Scientist: What is the target?

Colleague: It is a C4-type zinc ribbon domain-containing protein from Actinomycetota. The site lies on its helices, where leucines and an isoleucine sit among charged and polar side chains.

Scientist: The target sequence is: MREPESLLELQRVDVDILRLEKKLDELPEKKAILAARAKQRETSALKDKAGMLVRKLEAEVKSRTDEMTMLTDKIDAEQAKLMATADHRAVQAISREMDGLKRRRDKLEMETLQFVERVDKASAQVATIEAHVAKLAEQEAALTDRFKQVGGEVQAEITRLKKERDKLVAAIKPETLERYEAVRASRGGIGVGKLDGQTCTACRMELPAERVRELTGGPDIAICPQCRRLIVVRVEVA

Our 77-residue minibinder starts as: NDDDDEEIEKGIERLIEKLEKIKKKVKEGEMSEEEAEELIDELLDELVKLMKNSDDDNEELMIDFYEAIDEIRELLS

This is the structural model for those sequences.
Amino acid sequence: MREPESLLELQRVDVDILRLEKKLDELPEKKAILAARAKQRETSALKDKAGMLVRKLEAEVKSRTDEMTMLTDKIDAEQAKLMATADHRAVQAISREMDGLKRRRDKLEMETLQFVERVDKASAQVATIEAHVAKLAEQEAALTDRFKQVGGEVQAEITRLKKERDKLVAAIKPETLERYEAVRASRGGIGVGKLDGQTCTACRMELPAERVRELTGGPDIAICPQCRRLIVVRVEVA
Amino acid sequence: NDDDDEEIEKGIERLIEKLEKIKKKVKEGEMSEEEAEELIDELLDELVKLMKNSDDDNEELMIDFYEAIDEIRELLS
Repeated sequence: MREPESLLELQRVDVDILRLEKKLDELPEKKAILAARAKQRETSALKDKAGMLVRKLEAEVKSRTDEMTMLTDKIDAEQAKLMATADHRAVQAISREMDGLKRRRDKLEMETLQFVERVDKASAQVATIEAHVAKLAEQEAALTDRFKQVGGEVQAEITRLKKERDKLVAAIKPETLERYEAVRASRGGIGVGKLDGQTCTACRMELPAERVRELTGGPDIAICPQCRRLIVVRVEVA
Repeated sequence: NDDDDEEIEKGIERLIEKLEKIKKKVKEGEMSEEEAEELIDELLDELVKLMKNSDDDNEELMIDFYEAIDEIRELLS
């Protein structure tokens, strides 16, 4: 296929691709999938927050357990002093010290039990949220399958047209393609027209007769004097 | 801030009240497992929206919320 014919066909293919891509983008199933994904993200964030609470509560357990160990060691040291001392006043002082340490340790033990219960309850919350995340993932997968079912024919046609596009691009000079792409991007997806009598099919303007004569006397691919798109002046019938 | 935190807490309390109504209907045989699970899913989604902007853990209310769900599911099993 000659370059002028390939350029016109490229324009047709690109218009069809844009139309079909818009059709896919406007499917209600796409909006539903995006909403389902947002819900999953937000629910996973709540799960992570609940996980952070569990770790915070576990740190409270560890902090208190560590201090209880230190207090137990200190109590044992005071007990050894008590067993080695015969002085009545020293015995009374050591006993008061031990009693204070034991009261502190007893308080920490009670607090630790409360925090362990809270860890258990917070962990159960994480399990419930995880199950809900899994259910939301199943719902999103079902929406994705529905989208594939509804949009599969449209997507297959887009894929076919993109393969056709690649073949057409190979037949077009790089500088012509560059101009086509730049004009198409800035002119509503239409980068080339055809001279049909006195009319540019891209801008739909009837060109002055002198301009038509200049185009007709020139190359197969030129510039429309009115819209400045590429214009195919003549094509060969196969 | 304190006003936002109070509104979130009231929101969670309202969700717990809805769960208690569901539990009552399940106990009375007036609600199927499918209906109850659908409503639980909706209430979980509402909780996620409430907690999205919360900096507070709301630990006690969250425990109450999840325990209410567990109680409903236990009645259905």

How do they meet?

Colleague: The structures and binding effects are all predictions and may be mistaken. The binder's second helix lies along target K39, E42, L46 and H132, the following loop reaches target K49, and the third helix covers target L53 and the face from R118 to I129.

Scientist: What does the binder replacement K52→L do?

Colleague: Predicted binding is far weaker. Binder K52, in the second helix, forms a salt bridge with target E42. Leucine touches E42 and A45 but cannot pair with a charge. The binder shifts, losing its D56 hydrogen bond to target K49 and its E59 contact with target L53. The salt bridge probably helps hold it in place, so we keep lysine.

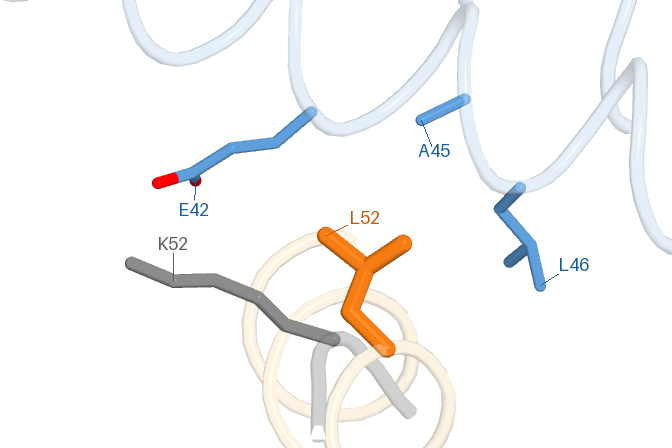
K52→L beside target E42, A45 and L46, with the old side chain gray, the new one orange and target residues blue. Only one of the repeated predictions is pictured each time, with dashes for its possible hydrogen bonds; the text follows the consensus of the predictions, so the two can differ.

Scientist: And E59→Q, in the third helix?

Colleague: The modelled interface improves, making this the working design. Glutamine gives up glutamate's salt bridge to target R118 and lies against target K49 and L53. The binder repositions: its E60 takes over the bridge and its M62 meets target L46 and A50, while its D41 and D45 lose some packing. The gain may come from this rearrangement more than from glutamine itself.

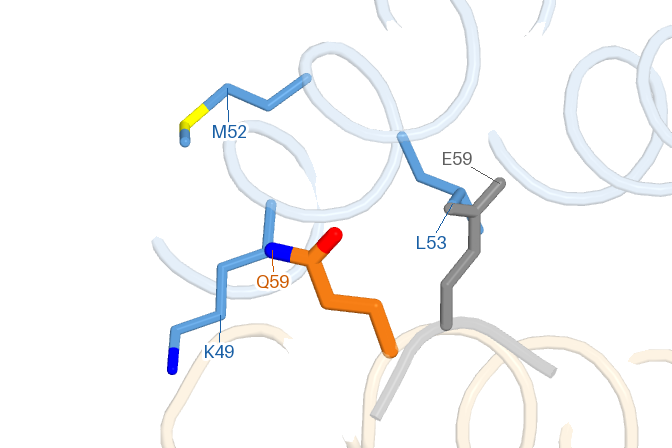
E59→Q near target K49, M52 and L53, with the old binder overlaid on the new pose.

Scientist: What about L43→K, V48→A, I63→D and Y66→F together?

Colleague: Predicted affinity is higher, and we carry all four forward. Binder position 43 has no steady contact either way. Valine at 48 touched only target E42, whereas the smaller alanine nestles against E42, T43 and L46. Aspartate at 63 trades much of isoleucine's packing for a hydrogen bond to target Q125. F66 still lies on target Q125, T128 and I129, without tyrosine's hydrogen bond to H132.

The binder shifts again, restoring D41 and D45 packing but losing the E60 bridge. No single replacement can take the credit.

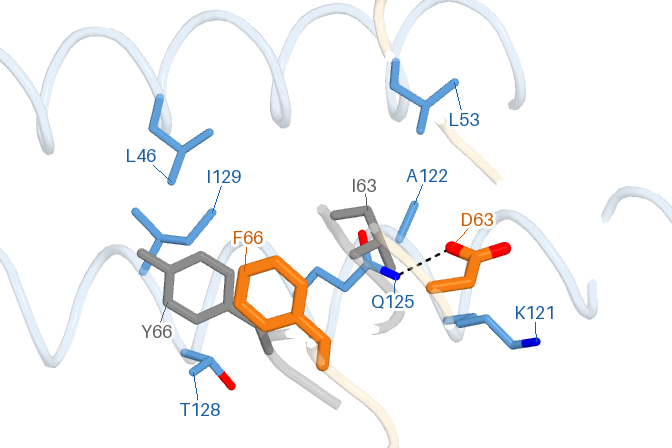
Y66→F and I63→D among target residues including K121, Q125, T128 and I129.

Scientist: How does a variant with L44→F, K49→L, K52→Q and Q59→R fare?

Colleague: It comes out far behind in the prediction, with no reliable placement on the target, and is dropped. The original residues touched target H132, E42 and L53. Removing both lysines beside acidic E42 is a plausible cause, as is putting arginine near target R118, but the effects cannot be separated.

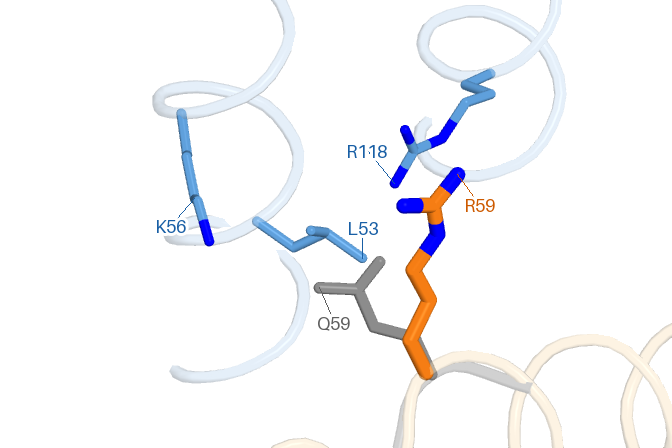
Q59→R near target L53, K56 and R118, with the variant overlaid on the earlier pose.

Scientist: Suppose we combine D4→K, D41→G, K49→R and S77→A.

Colleague: Predicted binding is about the same, so the working design stays. Binder positions 4 and 77 make no steady target contact, and R49 touches target E42 as lysine did. Glycine at 41 loses the salt bridge to target K135, though a backbone hydrogen bond to H132 appears. That bridge seems dispensable in this combination.

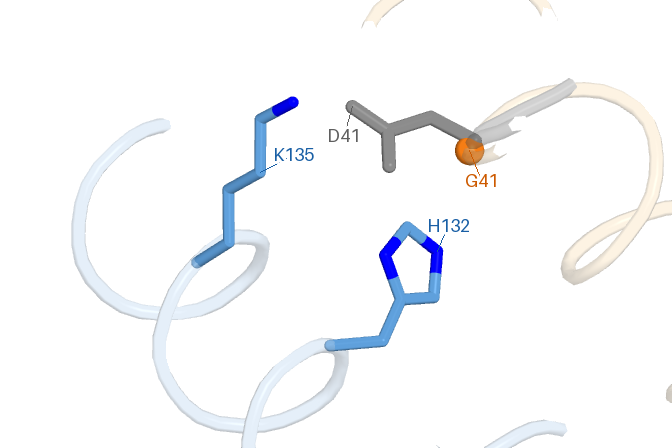
D41→G beside target H132 and K135.

Scientist: And K49→R alone?

Colleague: Predicted affinity hardly moves. Arginine keeps this second-helix position against target E42 and adds a salt bridge. Binder K52 already pairs with that glutamate, which may leave little to gain. Lysine stays.

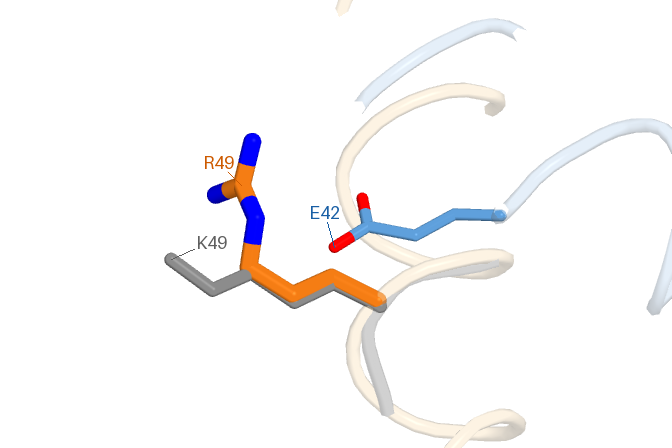
K49→R beside target E42.

Scientist: What happens with Q59→N?

Colleague: It comes out level in the prediction and is not kept. Both amides rest on target L53, so the shorter side chain apparently reaches far enough.

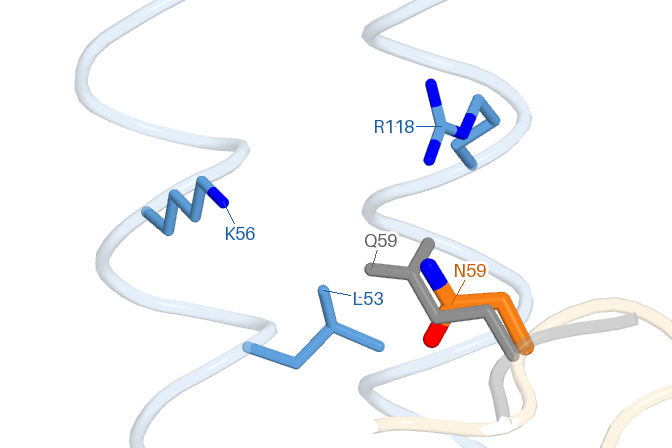
Q59→N near target L53, K56 and R118.

Scientist: How about M51→Y, toward the end of the second helix?

Colleague: The modelled interface is neither better nor worse. Methionine sits on target L46, with a backbone hydrogen bond to target K49. Tyrosine lies against both but lacks that bond, perhaps an even trade. We retain methionine.

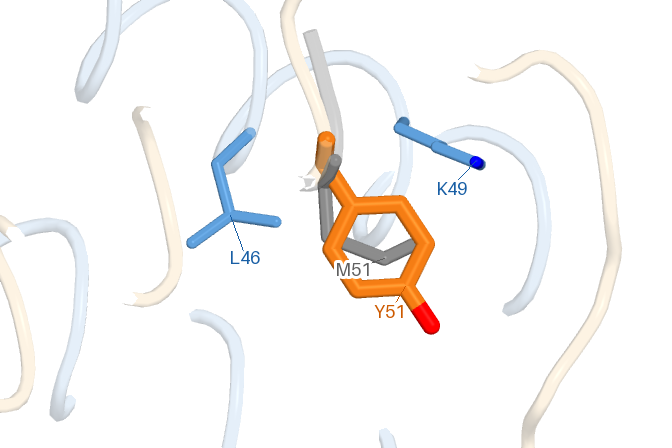
M51→Y beside target L46 and K49.

Scientist: What does K49→G do to the binder?

Colleague: The replacement is computed to be roughly neutral. Glycine only grazes target E42, where lysine rested against it, suggesting that this side chain contributes little. The working design is unchanged.

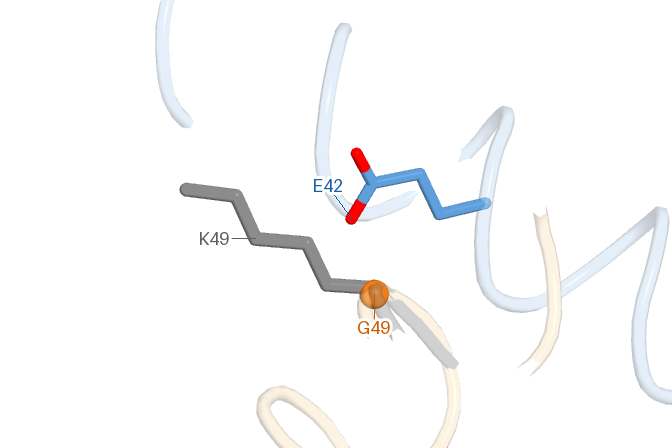
K49→G beside target E42.

Scientist: And S54→Q, in the loop?

Colleague: Predicted binding holds steady, and serine remains. The hydrogen bond to target K49 comes through the backbone, which either residue can supply.

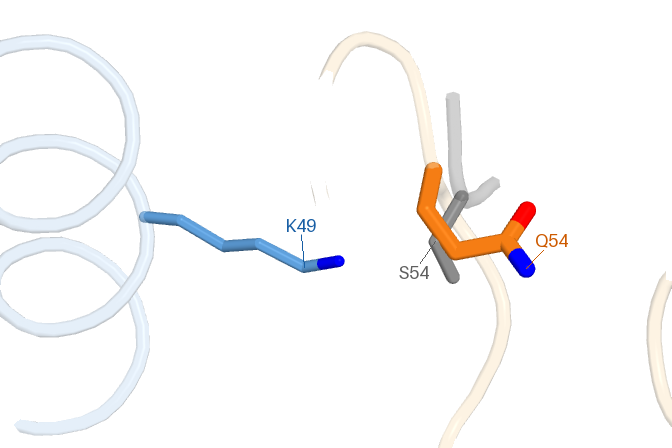
S54→Q beside target K49.

Scientist: What about R73→Q, in the third helix?

Colleague: It makes no appreciable difference to predicted affinity. Arginine only brushes target T128 and glutamine has no lasting contact, so there is probably little to lose. It is not adopted.

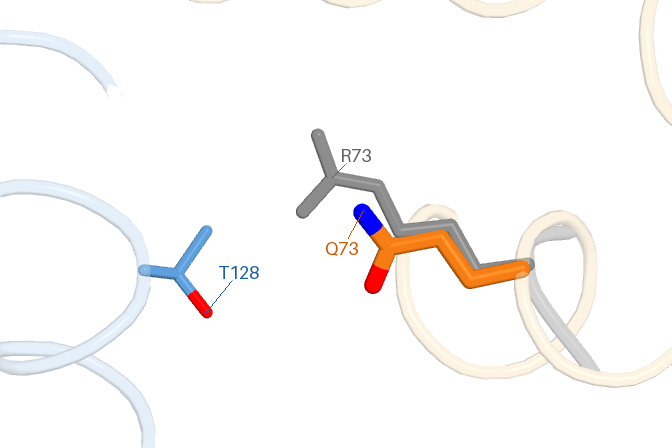
R73→Q near target T128.

Scientist: Take D45→E, S54→D, D56→S and D63→N as a set.

Colleague: The variant ties with the working design in the prediction and is set aside. Binder E45 preserves aspartate's salt bridge to target K39 and hydrogen bond to H132, also leaning on that histidine. D54 keeps the backbone bond to target K49, and position 56 stays out of contact. N63 still bonds to target Q125 but leaves K121, while binder L44 gains target I129. The main polar links survive, which may explain the tie.

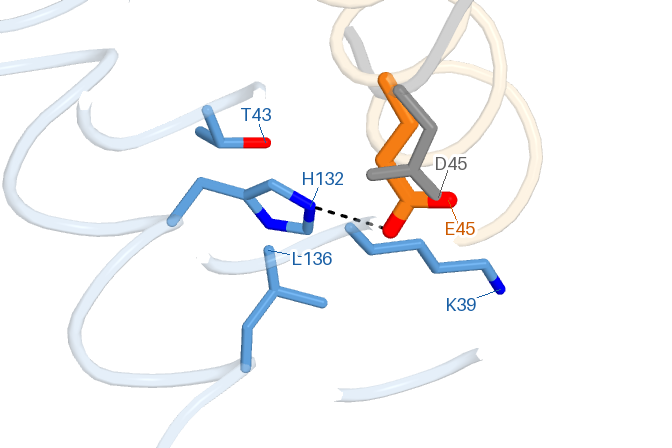
D45→E among target K39, T43, H132 and L136.

Scientist: What does D57→Y do in the loop?

Colleague: Predicted binding is stronger, and this becomes the working design. Aspartate had no steady contact. Tyrosine lies across target L46, K49, A50 and L53 and hydrogen-bonds to Q125. Its ring suits that largely nonpolar patch, while its hydroxyl can serve a polar neighbor, a likely reason for the gain. Binder Q59 also gains packing on target R118 and a hydrogen bond to its backbone.

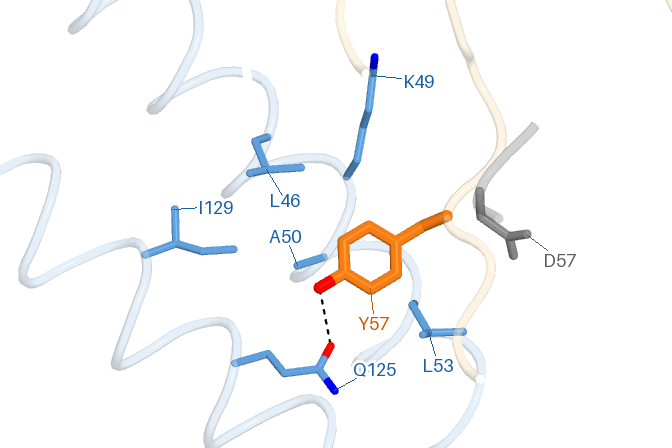
D57→Y among target L46, K49, A50, L53, Q125 and I129.

Scientist: And L44→S, A48→Y, S54→W and D55→Q together?

Colleague: The modelled interface deteriorates sharply, leaving no trustworthy pose, so none is kept. Binder L44 covered target H132, A48 sat against target E42, T43 and L46, S54 bonded to target K49, and D55 had no steady contact. Tyrosine may crowd alanine's space and serine may leave the histidine uncovered, but this variant isolates neither.

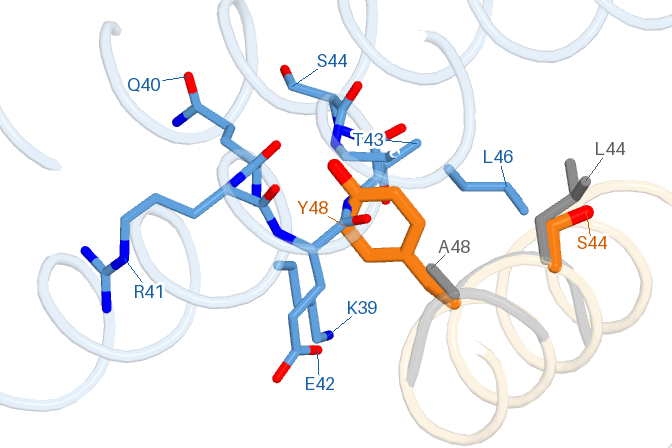
A48→Y and L44→S along target K39 to L46, with the variant overlaid on the earlier pose.

Scientist: What if we restore glutamate with Q59→E?

Colleague: Predicted affinity is essentially unchanged. Both residues touch target L53, and a salt bridge to R118 replaces glutamine's packing and hydrogen bonds there. Glutamine stays, but its earlier advantage seems to depend on the surrounding residues and pose.

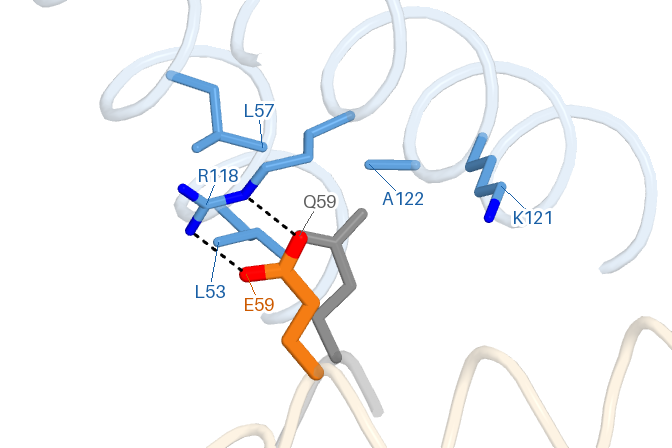
Q59→E among target L53, L57, R118, K121 and A122.

Scientist: How does K49→R fare with Y57 present?

Colleague: It is computed to be neutral. Arginine touches target E42 just as lysine does, this time without a salt bridge, and we keep lysine.

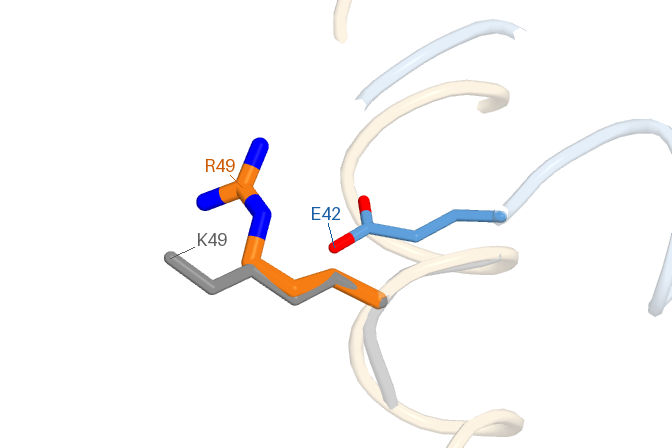
K49→R next to target E42.

Scientist: And A48→F, in the second helix?

Colleague: It is computed to be strongly unfavorable. Phenylalanine keeps alanine's contacts with target E42, T43 and L46 and also reaches I129 and H132, so the contacts alone do not explain the loss. The ring is probably too bulky for close helix packing, consistent with the variant containing tyrosine here. Alanine stays.

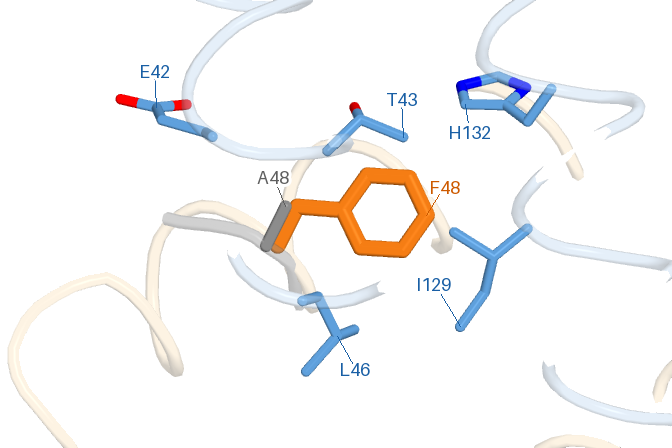
A48→F among target E42, T43, L46, I129 and H132.

Scientist: Which design is best overall?

Colleague: The one carrying L43→K, V48→A, D57→Y, E59→Q, I63→D and Y66→F. It comes out far ahead of the start in the prediction, with a confidently modelled interface.

Its sequence is: NDDDDEEIEKGIERLIEKLEKIKKKVKEGEMSEEEAEELIDEKLDELAKLMKNSDDYNQELMDDFFEAIDEIRELLS

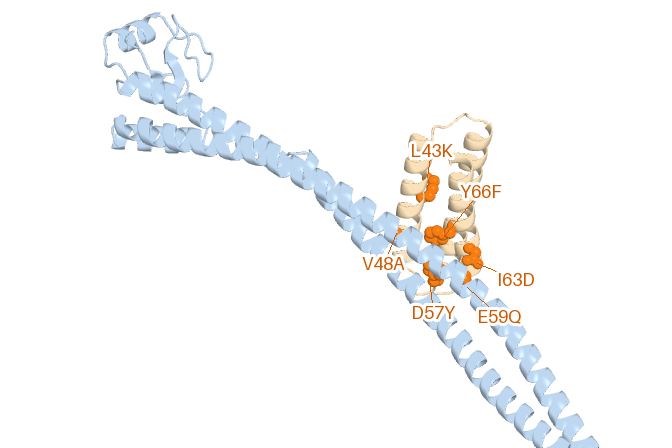
The final complex, with the target pale blue, the binder pale orange and side chains that differ from the start as orange spheres.

Scientist: So what does this target want from a binder?

Colleague: The predictions favor tyrosine at binder position 57 over the target's L46 to L53 patch, lysine at 52 paired with target E42, and a small residue at 48. These two changes and that retained salt bridge are the clearest lessons, though alanine at 48 arrived alongside other replacements.

Around them, the favored design has nonpolar side chains at 44, 47, 51 and 66 against target H132, L46 and I129, an acid at 45 facing target K39 and H132, and a hydrogen-bonding residue at 63 for target Q125. Position 59 accepts an amide or an acid, 54 works through its backbone, and 49 and 73 appear tolerant. The predictions argue against an aromatic ring at 48 and against trading away the positive charge at 52.